Changing an antibody Fv against a Fido domain-containing protein

The target is a Fido domain-containing protein from Deinococci.

Target sequence: MTFFWKVAALGYLIIQNHGFSDANKRTALLAMETTLQWNGQYPKWSQETKTLTMKLVGAGHLSLEGLRFALLAACGYNVDQYDDLKEL

Starting Fv, numbered sequentially along each chain: VH: QVQLQQPGAELVKPGTSMKLSCKASGYISKRSTTHWVKQRPGQGLEWIGMIITEDLFVKYNENFKSKATLTVDKSSSTAYMQFSSLTSEDSAVYYCVRINKPSPDSPYSKTYWGQGTTLTVSS VL: DIVLTQSPASLAVSLGQRATISCRASESVYRLGRNFLHWYQQKPGQPPKLLIFRASNLESGIPVRFSGSGSRTDFTLTINPVEADDVATYYCHQTKNTENTFGSGTKLEIK

This is the structural model for those sequences.
Amino acid sequence: MTFFWKVAALGYLIIQNHGFSDANKRTALLAMETTLQWNGQYPKWSQETKTLTMKLVGAGHLSLEGLRFALLAACGYNVDQYDDLKEL
Amino acid sequence: QVQLQQPGAELVKPGTSMKLSCKASGYISKRSTTHWVKQRPGQGLEWIGMIITEDLFVKYNENFKSKATLTVDKSSSTAYMQFSSLTSEDSAVYYCVRINKPSPDSPYSKTYWGQGTTLTVSS
Amino acid sequence: DIVLTQSPASLAVSLGQRATISCRASESVYRLGRNFLHWYQQKPGQPPKLLIFRASNLESGIPVRFSGSGSRTDFTLTINPVEADDVATYYCHQTKNTENTFGSGTKLEIK
């Protein structure tokens, strides 16, 4: 599993395994953002986008792949370049 | 094969809110993105922002954050841009641009431009 | 954000001659082994039409008289030979990051 897949899996599993609550949502976001920052990736996304993203994960409306794309986009990668991003 | 339908023209009064639509026909990948581009008469192209269809992730040009809100209705394959409080400076052509990502069912990505909506904000 | 500066703002070229349009980026558009700089043609009343993607790749259906070159910050669109159908405005466009930008445009006219 490549780096952004692992980060997405971390946040995804926290929500899926512990239920959707404000505490679990904040924990998943913190885990993902801390892991990104320690590895030189600095997400820029609004609090509203973070909240919506985690809500969609908890409701089953956003896949693991979709969460990975959101993280890539937040970190400034252009997700329209799908083939170029698959090794990140 | 994918076509984007935008209303040709809209005439609105200052201070109103309105929502521009961009309906896609044909196959749309869940990995697709929609971008919006502004062009004032005789001027260049300005990127407004983008939205990812699956996760509804949105990124805005800083200059448009307080002006535009991007949404998608997956069931109708329609992307929307809603304006807050229109002024004459919002008079322009607005293009939607759909980028359809490769998937097992569609192994190539392609960029599709709408024909644009001419928005006129006039009293 | 990455500012794209095109030059010249307009040019007039005789039929059959070469047109050269420059685009300079305020920072490199090179990432993941590619230059994310594209060229569009726009005629009045029409949406932009993609000519060249990723600096030098000719879009399907575009005549070979259009070509692109350059890397990182300095890019060139070449039209050789210029034909009457090429009267249009040309834009460079960068997609290195999630945030896109367009160049200011170059208007091509026939002398």

All structures and binding effects here are computed predictions, not measurements.

The first variant combines heavy-chain D55I with light-chain N97D and T98V. In the starting design, D55 rests on target L62, the N97 backbone hydrogen-bonds to target N78, and T98 bonds to the target backbone at A73, G76 and Y77. Predicted binding is greatly improved, and this variant becomes the incumbent. I55 reaches target T49 and A70 as well as L62, D97 keeps the backbone bond, and V98 lies against G76, retaining only the backbone bond there. Replacing a charge with a hydrophobic side chain on a largely nonpolar patch plausibly helps, though the credit cannot be divided among the changes.

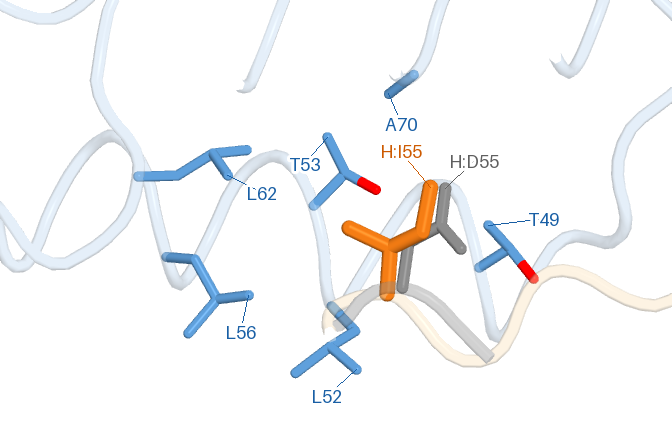
Heavy-chain D55I near target T49, L62 and A70, with the old binder laid onto the new pose; the old side chain is gray, the new one orange and target residues blue. The close-ups each come from a single predicted structure, whose polar contacts are dashed; only those that persist from model to model count as bonds in the text.

Light-chain T95D replaces a threonine that hydrogen-bonds to target Q81 and, through its backbone, to both N78 and Q81. The change is predicted to impair binding. D95 keeps the backbone bonds but turns its side-chain bond to N78, and light-chain D97 loses its bond to that residue. An added negative charge may be unwelcome near target D80 and D84.

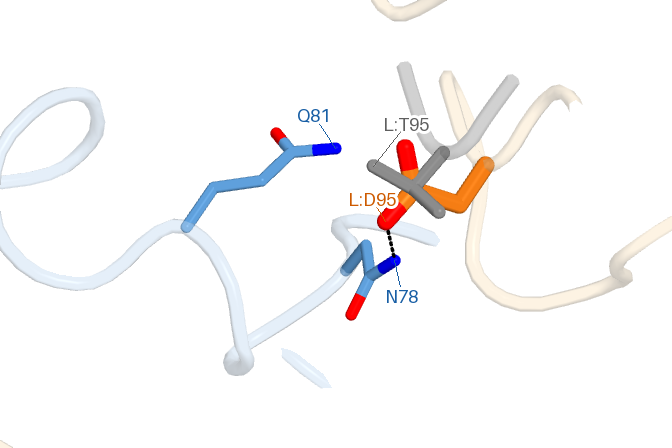
Light-chain T95D beside target N78 and Q81.

Heavy-chain I99 lies against target D80, and the next variant makes the change I99R. Predicted binding is reduced, even though R99 keeps the contact and adds a salt bridge. D80 already has hydrogen bonds from heavy-chain T33 and H35, so the bridge may not repay the cost of burying a large charged group.

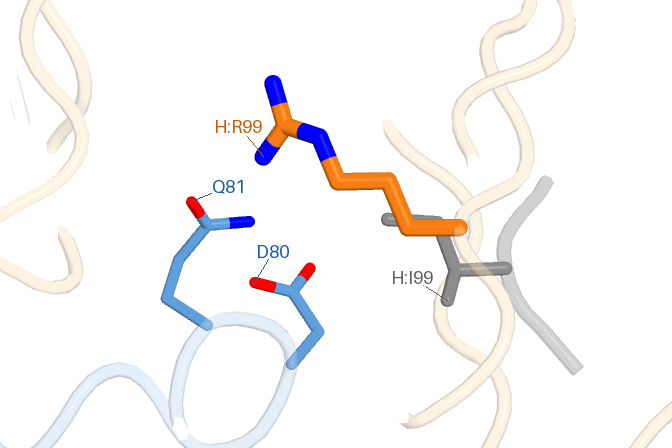
Heavy-chain I99R beside target D80 and Q81.

Heavy-chain R31K and T33L are tried with light-chain D97R. In the incumbent, R31 forms a salt bridge with target E65 and touches F69, T33 sits against target D80 and hydrogen-bonds to it, and the D97 backbone bonds to target N78. Predicted binding is greatly reduced. The variant cannot be placed reliably on the target, so its contacts are unknown. Leucine cannot supply the bond to D80, which is one possible cause.

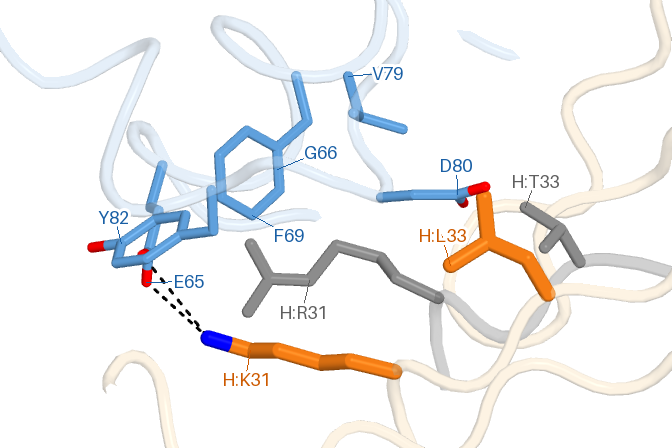
Heavy-chain R31K and T33L with target E65, F69 and D80.

Next come heavy-chain R31Y and F57W with light-chain V98F. R31 pairs with target E65, F57 nestles among target W45, T49, A73 and A74, and V98 touches and backbone-bonds to target G76. Together they are predicted to impair binding. Y31 trades the salt bridge for hydrogen bonds to target S63 and G66, W57 loses W45 and A74, and F98 leaves G76 for A73 and Y77. The larger rings at 57 and 98 may fit less closely than the residues they replace.

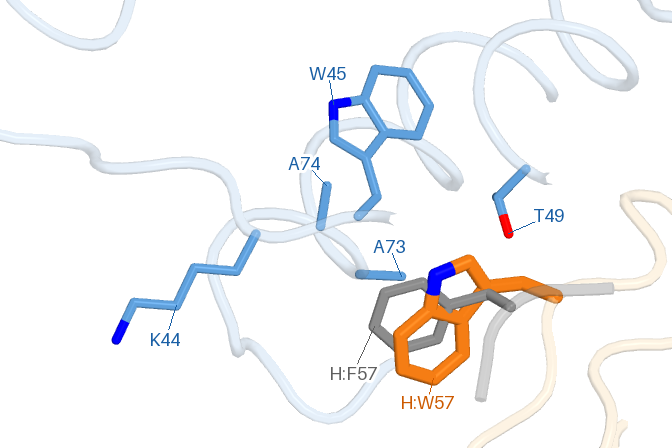
Heavy-chain F57W among target W45, T49, A73 and A74.

Heavy-chain E54D, I55D and L56G alter a continuous stretch of loop. E54 touches target L62, I55 covers target T49, L62 and A70, and L56 contacts target L52 while its backbone bonds to T49. Predicted binding is greatly reduced, and no dependable pose emerges. Removing both hydrophobic side chains probably leaves little to hold this surface, and glycine may also loosen the loop.

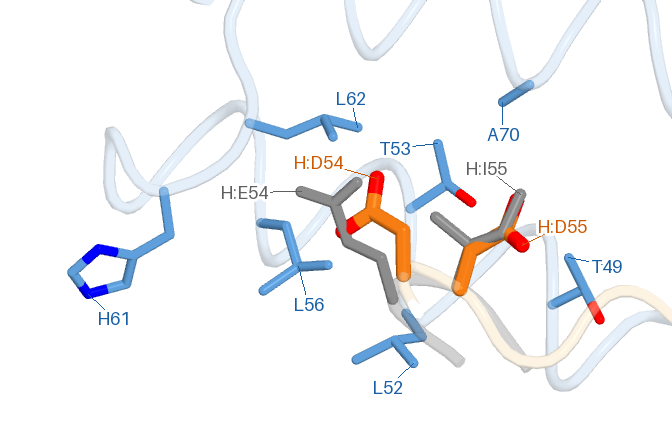
Heavy-chain I55D and E54D near target T49, L62 and A70, with the variant laid onto the earlier design's pose.

Heavy-chain R31Y returns, now with heavy-chain S109R and light-chain L32I. R31 contacts target E65 and F69, S109 hydrogen-bonds to the backbone of target D80, and L32 touches target L88. This combination is predicted to impair binding severely. Y31 bonds to target S63 but leaves E65, R109 finds no stable partner, and I32 stays on L88. Heavy-chain F57 also loses target W45 and A74, which suggests that the disturbance spreads beyond the changed sites.

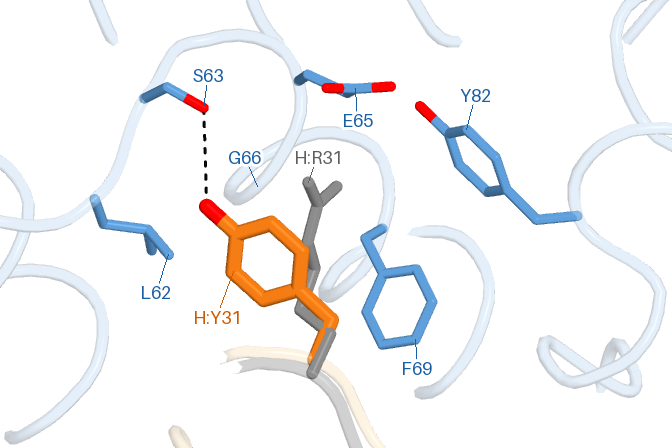
Heavy-chain R31Y near target S63, E65, G66 and F69.

Another variant joins heavy-chain S109F to light-chain R31K and L32A. The old residues meet the target at the D80 backbone, Y77 and L88, respectively. Again, predicted binding is greatly reduced. F109 touches target Q81 but makes no bond to D80, K31 stays on Y77, and A32 leaves L88 and only grazes target D84. The lost hydrogen bond and the lost hydrophobic contact are both plausible causes.

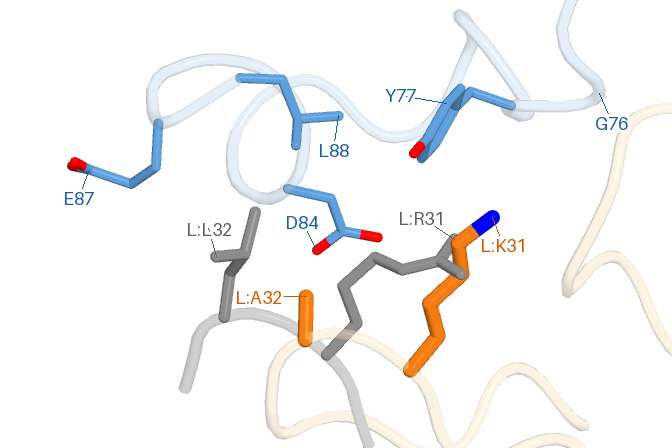
Light-chain L32A and R31K near target Y77, D84 and L88.

Heavy-chain I55K accompanies light-chain R31K and L32V. I55 lies across target T49, L62 and A70, while R31 and L32 rest on target Y77 and L88. The result is a large reduction in predicted binding. K31 and V32 keep their partners, but K55 leaves its patch and merely brushes target L52. Nearby, heavy-chain E54, L56 and F57 each lose a contact, so a charge at 55 may unseat the loop.

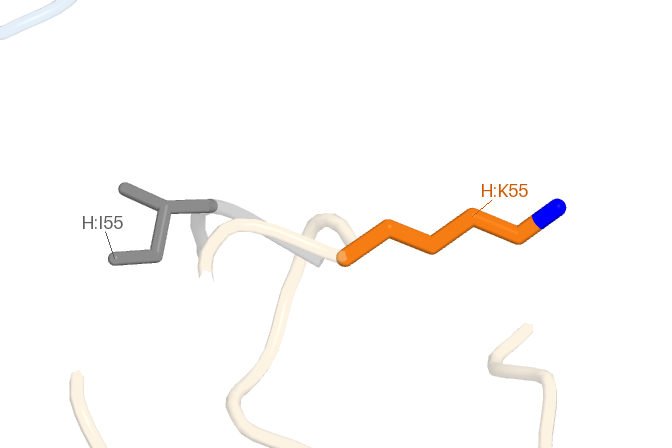
Heavy-chain I55K, with the old binder laid onto the new pose and no target residue close enough to be drawn.

Heavy-chain E54Q neutralizes a glutamate that lies against target L62. Predicted binding is improved, and this variant becomes the incumbent, carrying the earlier D55I, N97D and T98V with it. Q54 only skims target L52, L56, H61 and L62, so new contacts do not explain the gain. A neutral amide may simply be easier to place beside these leucines than a carboxylate.

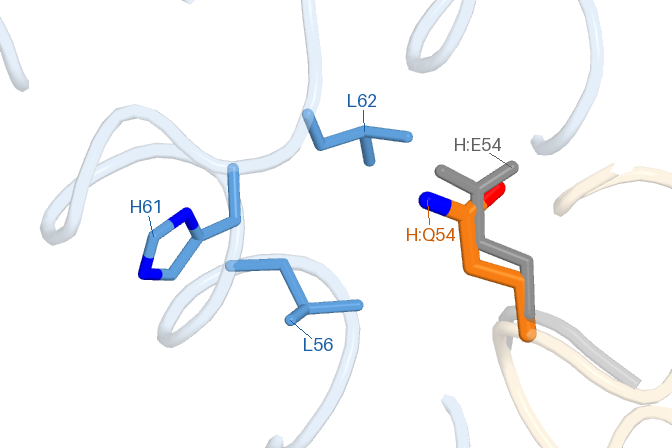
Heavy-chain E54Q near target L56, H61 and L62.

On this background, heavy-chain R31K is combined with light-chain L32W and N100A. R31 contacts target E65 and F69, L32 touches target L88, and N100 just reaches target N78. The changes are predicted to impair binding greatly. K31 preserves the salt bridge, W32 spreads over target Y77, D84, L85 and L88, and A100 has no lasting contact. Light-chain V98 loses its backbone bond to target G76, perhaps because the bulky tryptophan displaces the light chain.

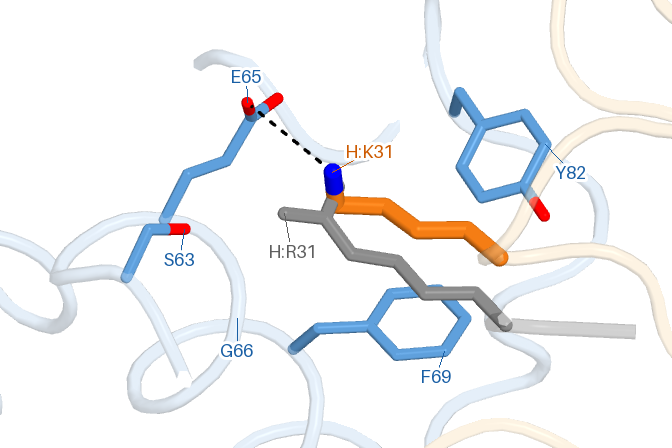
Heavy-chain R31K near target E65 and F69.

Light-chain T95D is tried again on the current incumbent, where T95 still bonds to target N78 and Q81. This time predicted binding is greatly reduced. D95 hydrogen-bonds to both residues but loses the backbone bond to Q81. Its side-chain bonds apparently do not compensate, which again fits a penalty for negative charge beside an acidic stretch of the target.

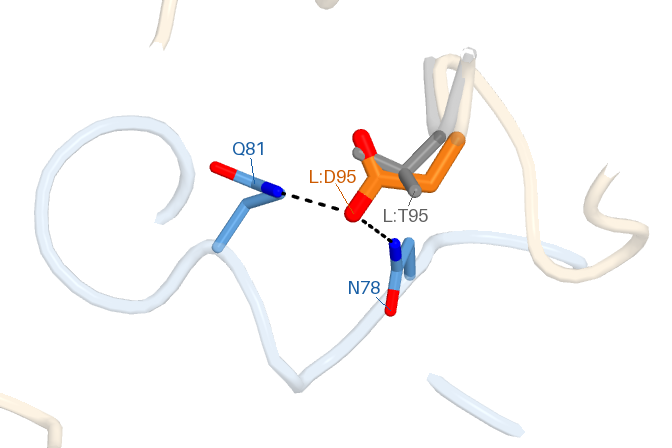
Light-chain T95D with target N78 and Q81.

Heavy-chain L56T comes with light-chain F36H and N100Y. L56 contacts target L52 and backbone-bonds to T49, F36 lies over target Q81 and D84, and N100 is in faint contact with target N78. Predicted binding is sharply reduced. H36 gains a hydrogen bond to D84, and Y100 bonds to N78 and target D80. However, T56 loses L52, light-chain R31 leaves target Y77, and the bond from light-chain V98 to target G76 disappears. The new polar bonds seem a poor exchange for these contacts.

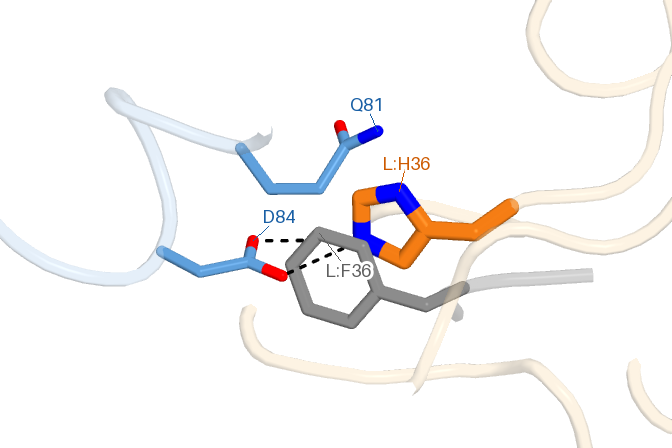
Light-chain F36H beside target Q81 and D84.

The next variant carries heavy-chain I55F and F57Y with light-chain F36I. I55 now touches target T49 and A70, F57 sits among target W45, T49, A73 and A74, and F36 covers target Q81 and D84. This set is predicted to impair binding greatly. F55 shifts to target F69 and A70, Y57 bonds to the A73 backbone but also leaves T49, and I36 loses D84. Light-chain T95 loses its backbone bond to Q81 too, suggesting a poorer fit across both chains.

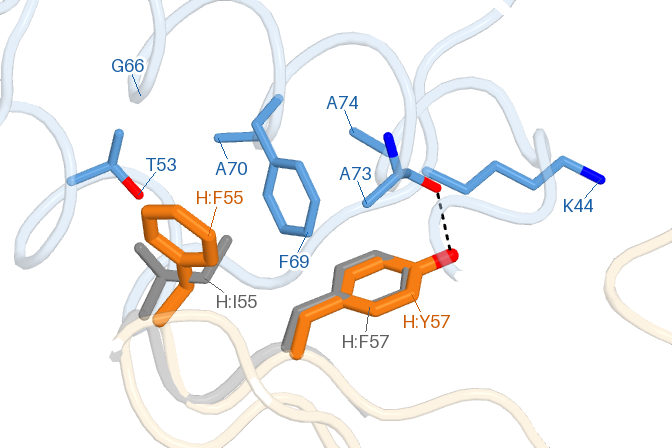
Heavy-chain F57Y and I55F near target F69, A70, A73 and A74.

Heavy-chain I55D and L56G are then paired with light-chain V98L. I55 and L56 hold target T49, L52 and A70 between them, and V98 holds target G76. Predicted binding is greatly reduced, with no trustworthy placement of the Fv. The earlier variant containing I55D and L56G behaved the same way, which points toward this pair without clearing V98L.

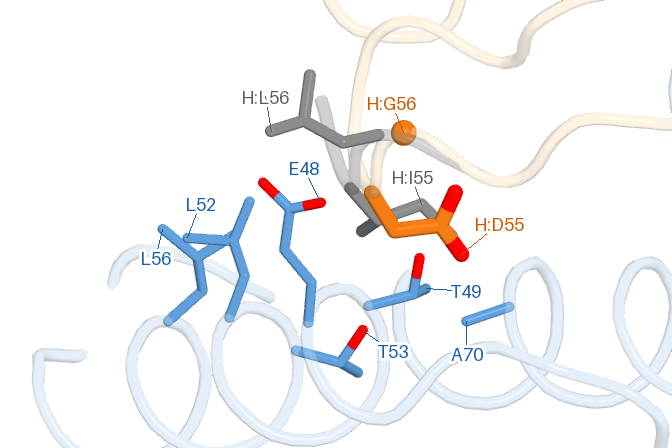
Heavy-chain I55D and L56G near target T49, L52 and A70, with the variant laid onto the earlier design's pose.

Heavy-chain F57Y is also tried with light-chain V98P and N100H. F57 occupies its site by target W45 and A73, V98 backbone-bonds to target G76, and N100 grazes target N78. A large impairment of binding is predicted. Y57 keeps the phenylalanine's contacts and adds a bond to the A73 backbone, while H100 remains marginal. P98 still touches G76, but proline has no backbone NH to donate, and the bond is gone. That loss may contribute, as may the lost backbone bond from light-chain T95 to target Q81.

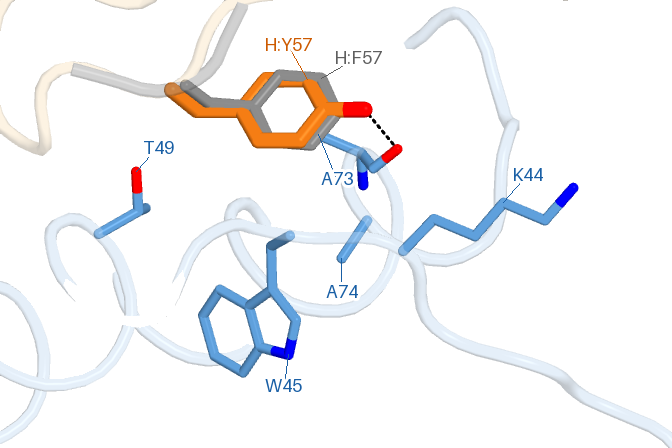
Heavy-chain F57Y among target W45, T49, A73 and A74.

Light-chain T95G removes the side chain that hydrogen-bonds to target Q81. Predicted binding is reduced. G95 keeps the backbone bonds to target N78 and Q81, so the cost probably comes from the missing side chain or a more flexible loop. Aspartate can bond to Q81 yet also fares poorly, which suggests that threonine's shape and neutrality matter too.

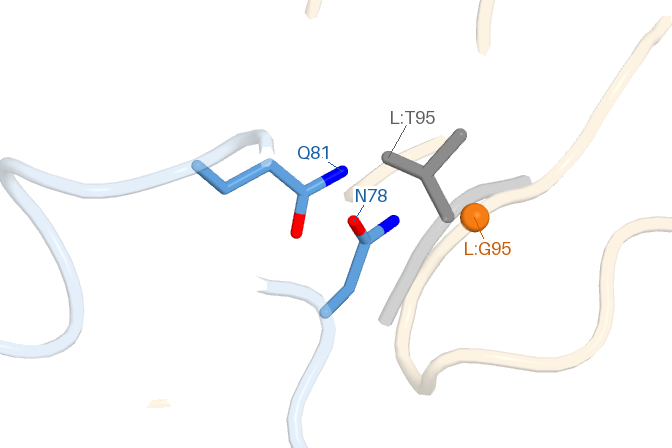
Light-chain T95G next to target N78 and Q81.

Heavy-chain T33N replaces a threonine that both hydrogen-bonds to target D80 and fits closely against it. This single change is predicted to impair binding greatly. N33 retains the bond but loses the close fit. The site therefore seems to depend on threonine's compact, branched shape as well as its hydroxyl.

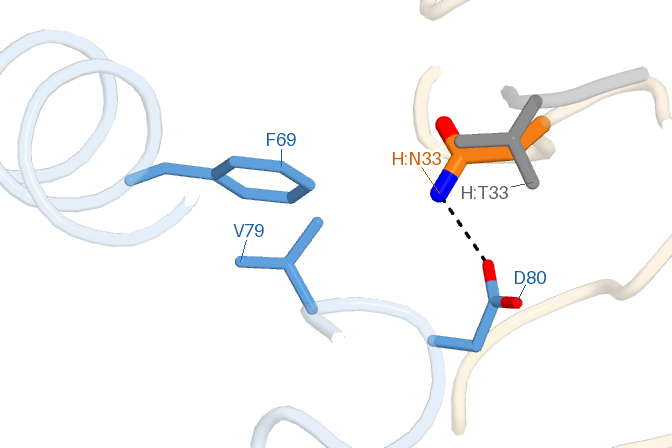
Heavy-chain T33N near target F69, V79 and D80.

The best design overall carries heavy-chain E54Q and D55I with light-chain N97D and T98V. Its interface is modelled with confidence, and its predicted binding is greatly improved over the start.

Final Fv: VH: QVQLQQPGAELVKPGTSMKLSCKASGYISKRSTTHWVKQRPGQGLEWIGMIITQILFVKYNENFKSKATLTVDKSSSTAYMQFSSLTSEDSAVYYCVRINKPSPDSPYSKTYWGQGTTLTVSS VL: DIVLTQSPASLAVSLGQRATISCRASESVYRLGRNFLHWYQQKPGQPPKLLIFRASNLESGIPVRFSGSGSRTDFTLTINPVEADDVATYYCHQTKDVENTFGSGTKLEIK

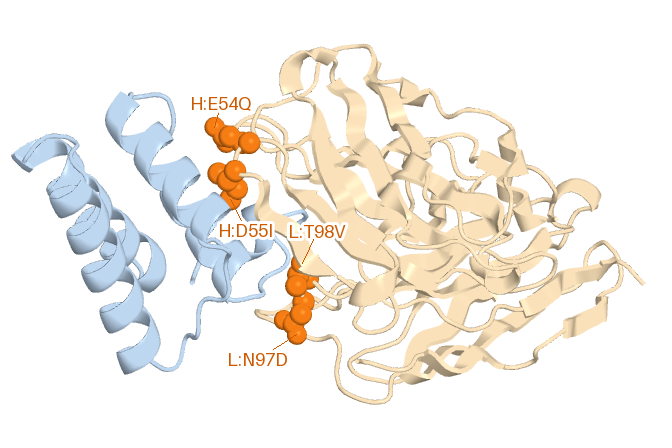
The final complex, with the target pale blue, the binder pale orange and the side chains that differ from the start shown as orange spheres.

The predictions favor a binder that covers the target's helical surface around T49, L52, A70 and A73 with hydrophobic side chains: heavy-chain I55, L56 and F57, with neutral Q54 beside them. At the target loop from G76 to Q81, they favor compact residues with well-placed hydrogen bonds. Heavy-chain T33, H35 and S109 bond to D80 while I99 rests against it, light-chain T95 bonds to N78 and Q81, and light-chain V98 pairs with the G76 backbone. The best design also keeps salt bridges from heavy-chain R31 to target E65 and from light-chain R34 and R54 to target D84, along with nonpolar contacts from light-chain F36 and L32 to target Q81 and L88.

Single changes argue most directly against glutamate at heavy-chain 54, asparagine at heavy-chain 33, arginine at heavy-chain 99, and aspartate or glycine at light-chain 95. Combined changes argue less certainly against a charge at heavy-chain 55, a smaller residue at heavy-chain 56, a larger ring at heavy-chain 57, and anything that breaks the backbone bond to target G76. In these predictions, an extra hydrogen bond or salt bridge is worth less than keeping a close fit.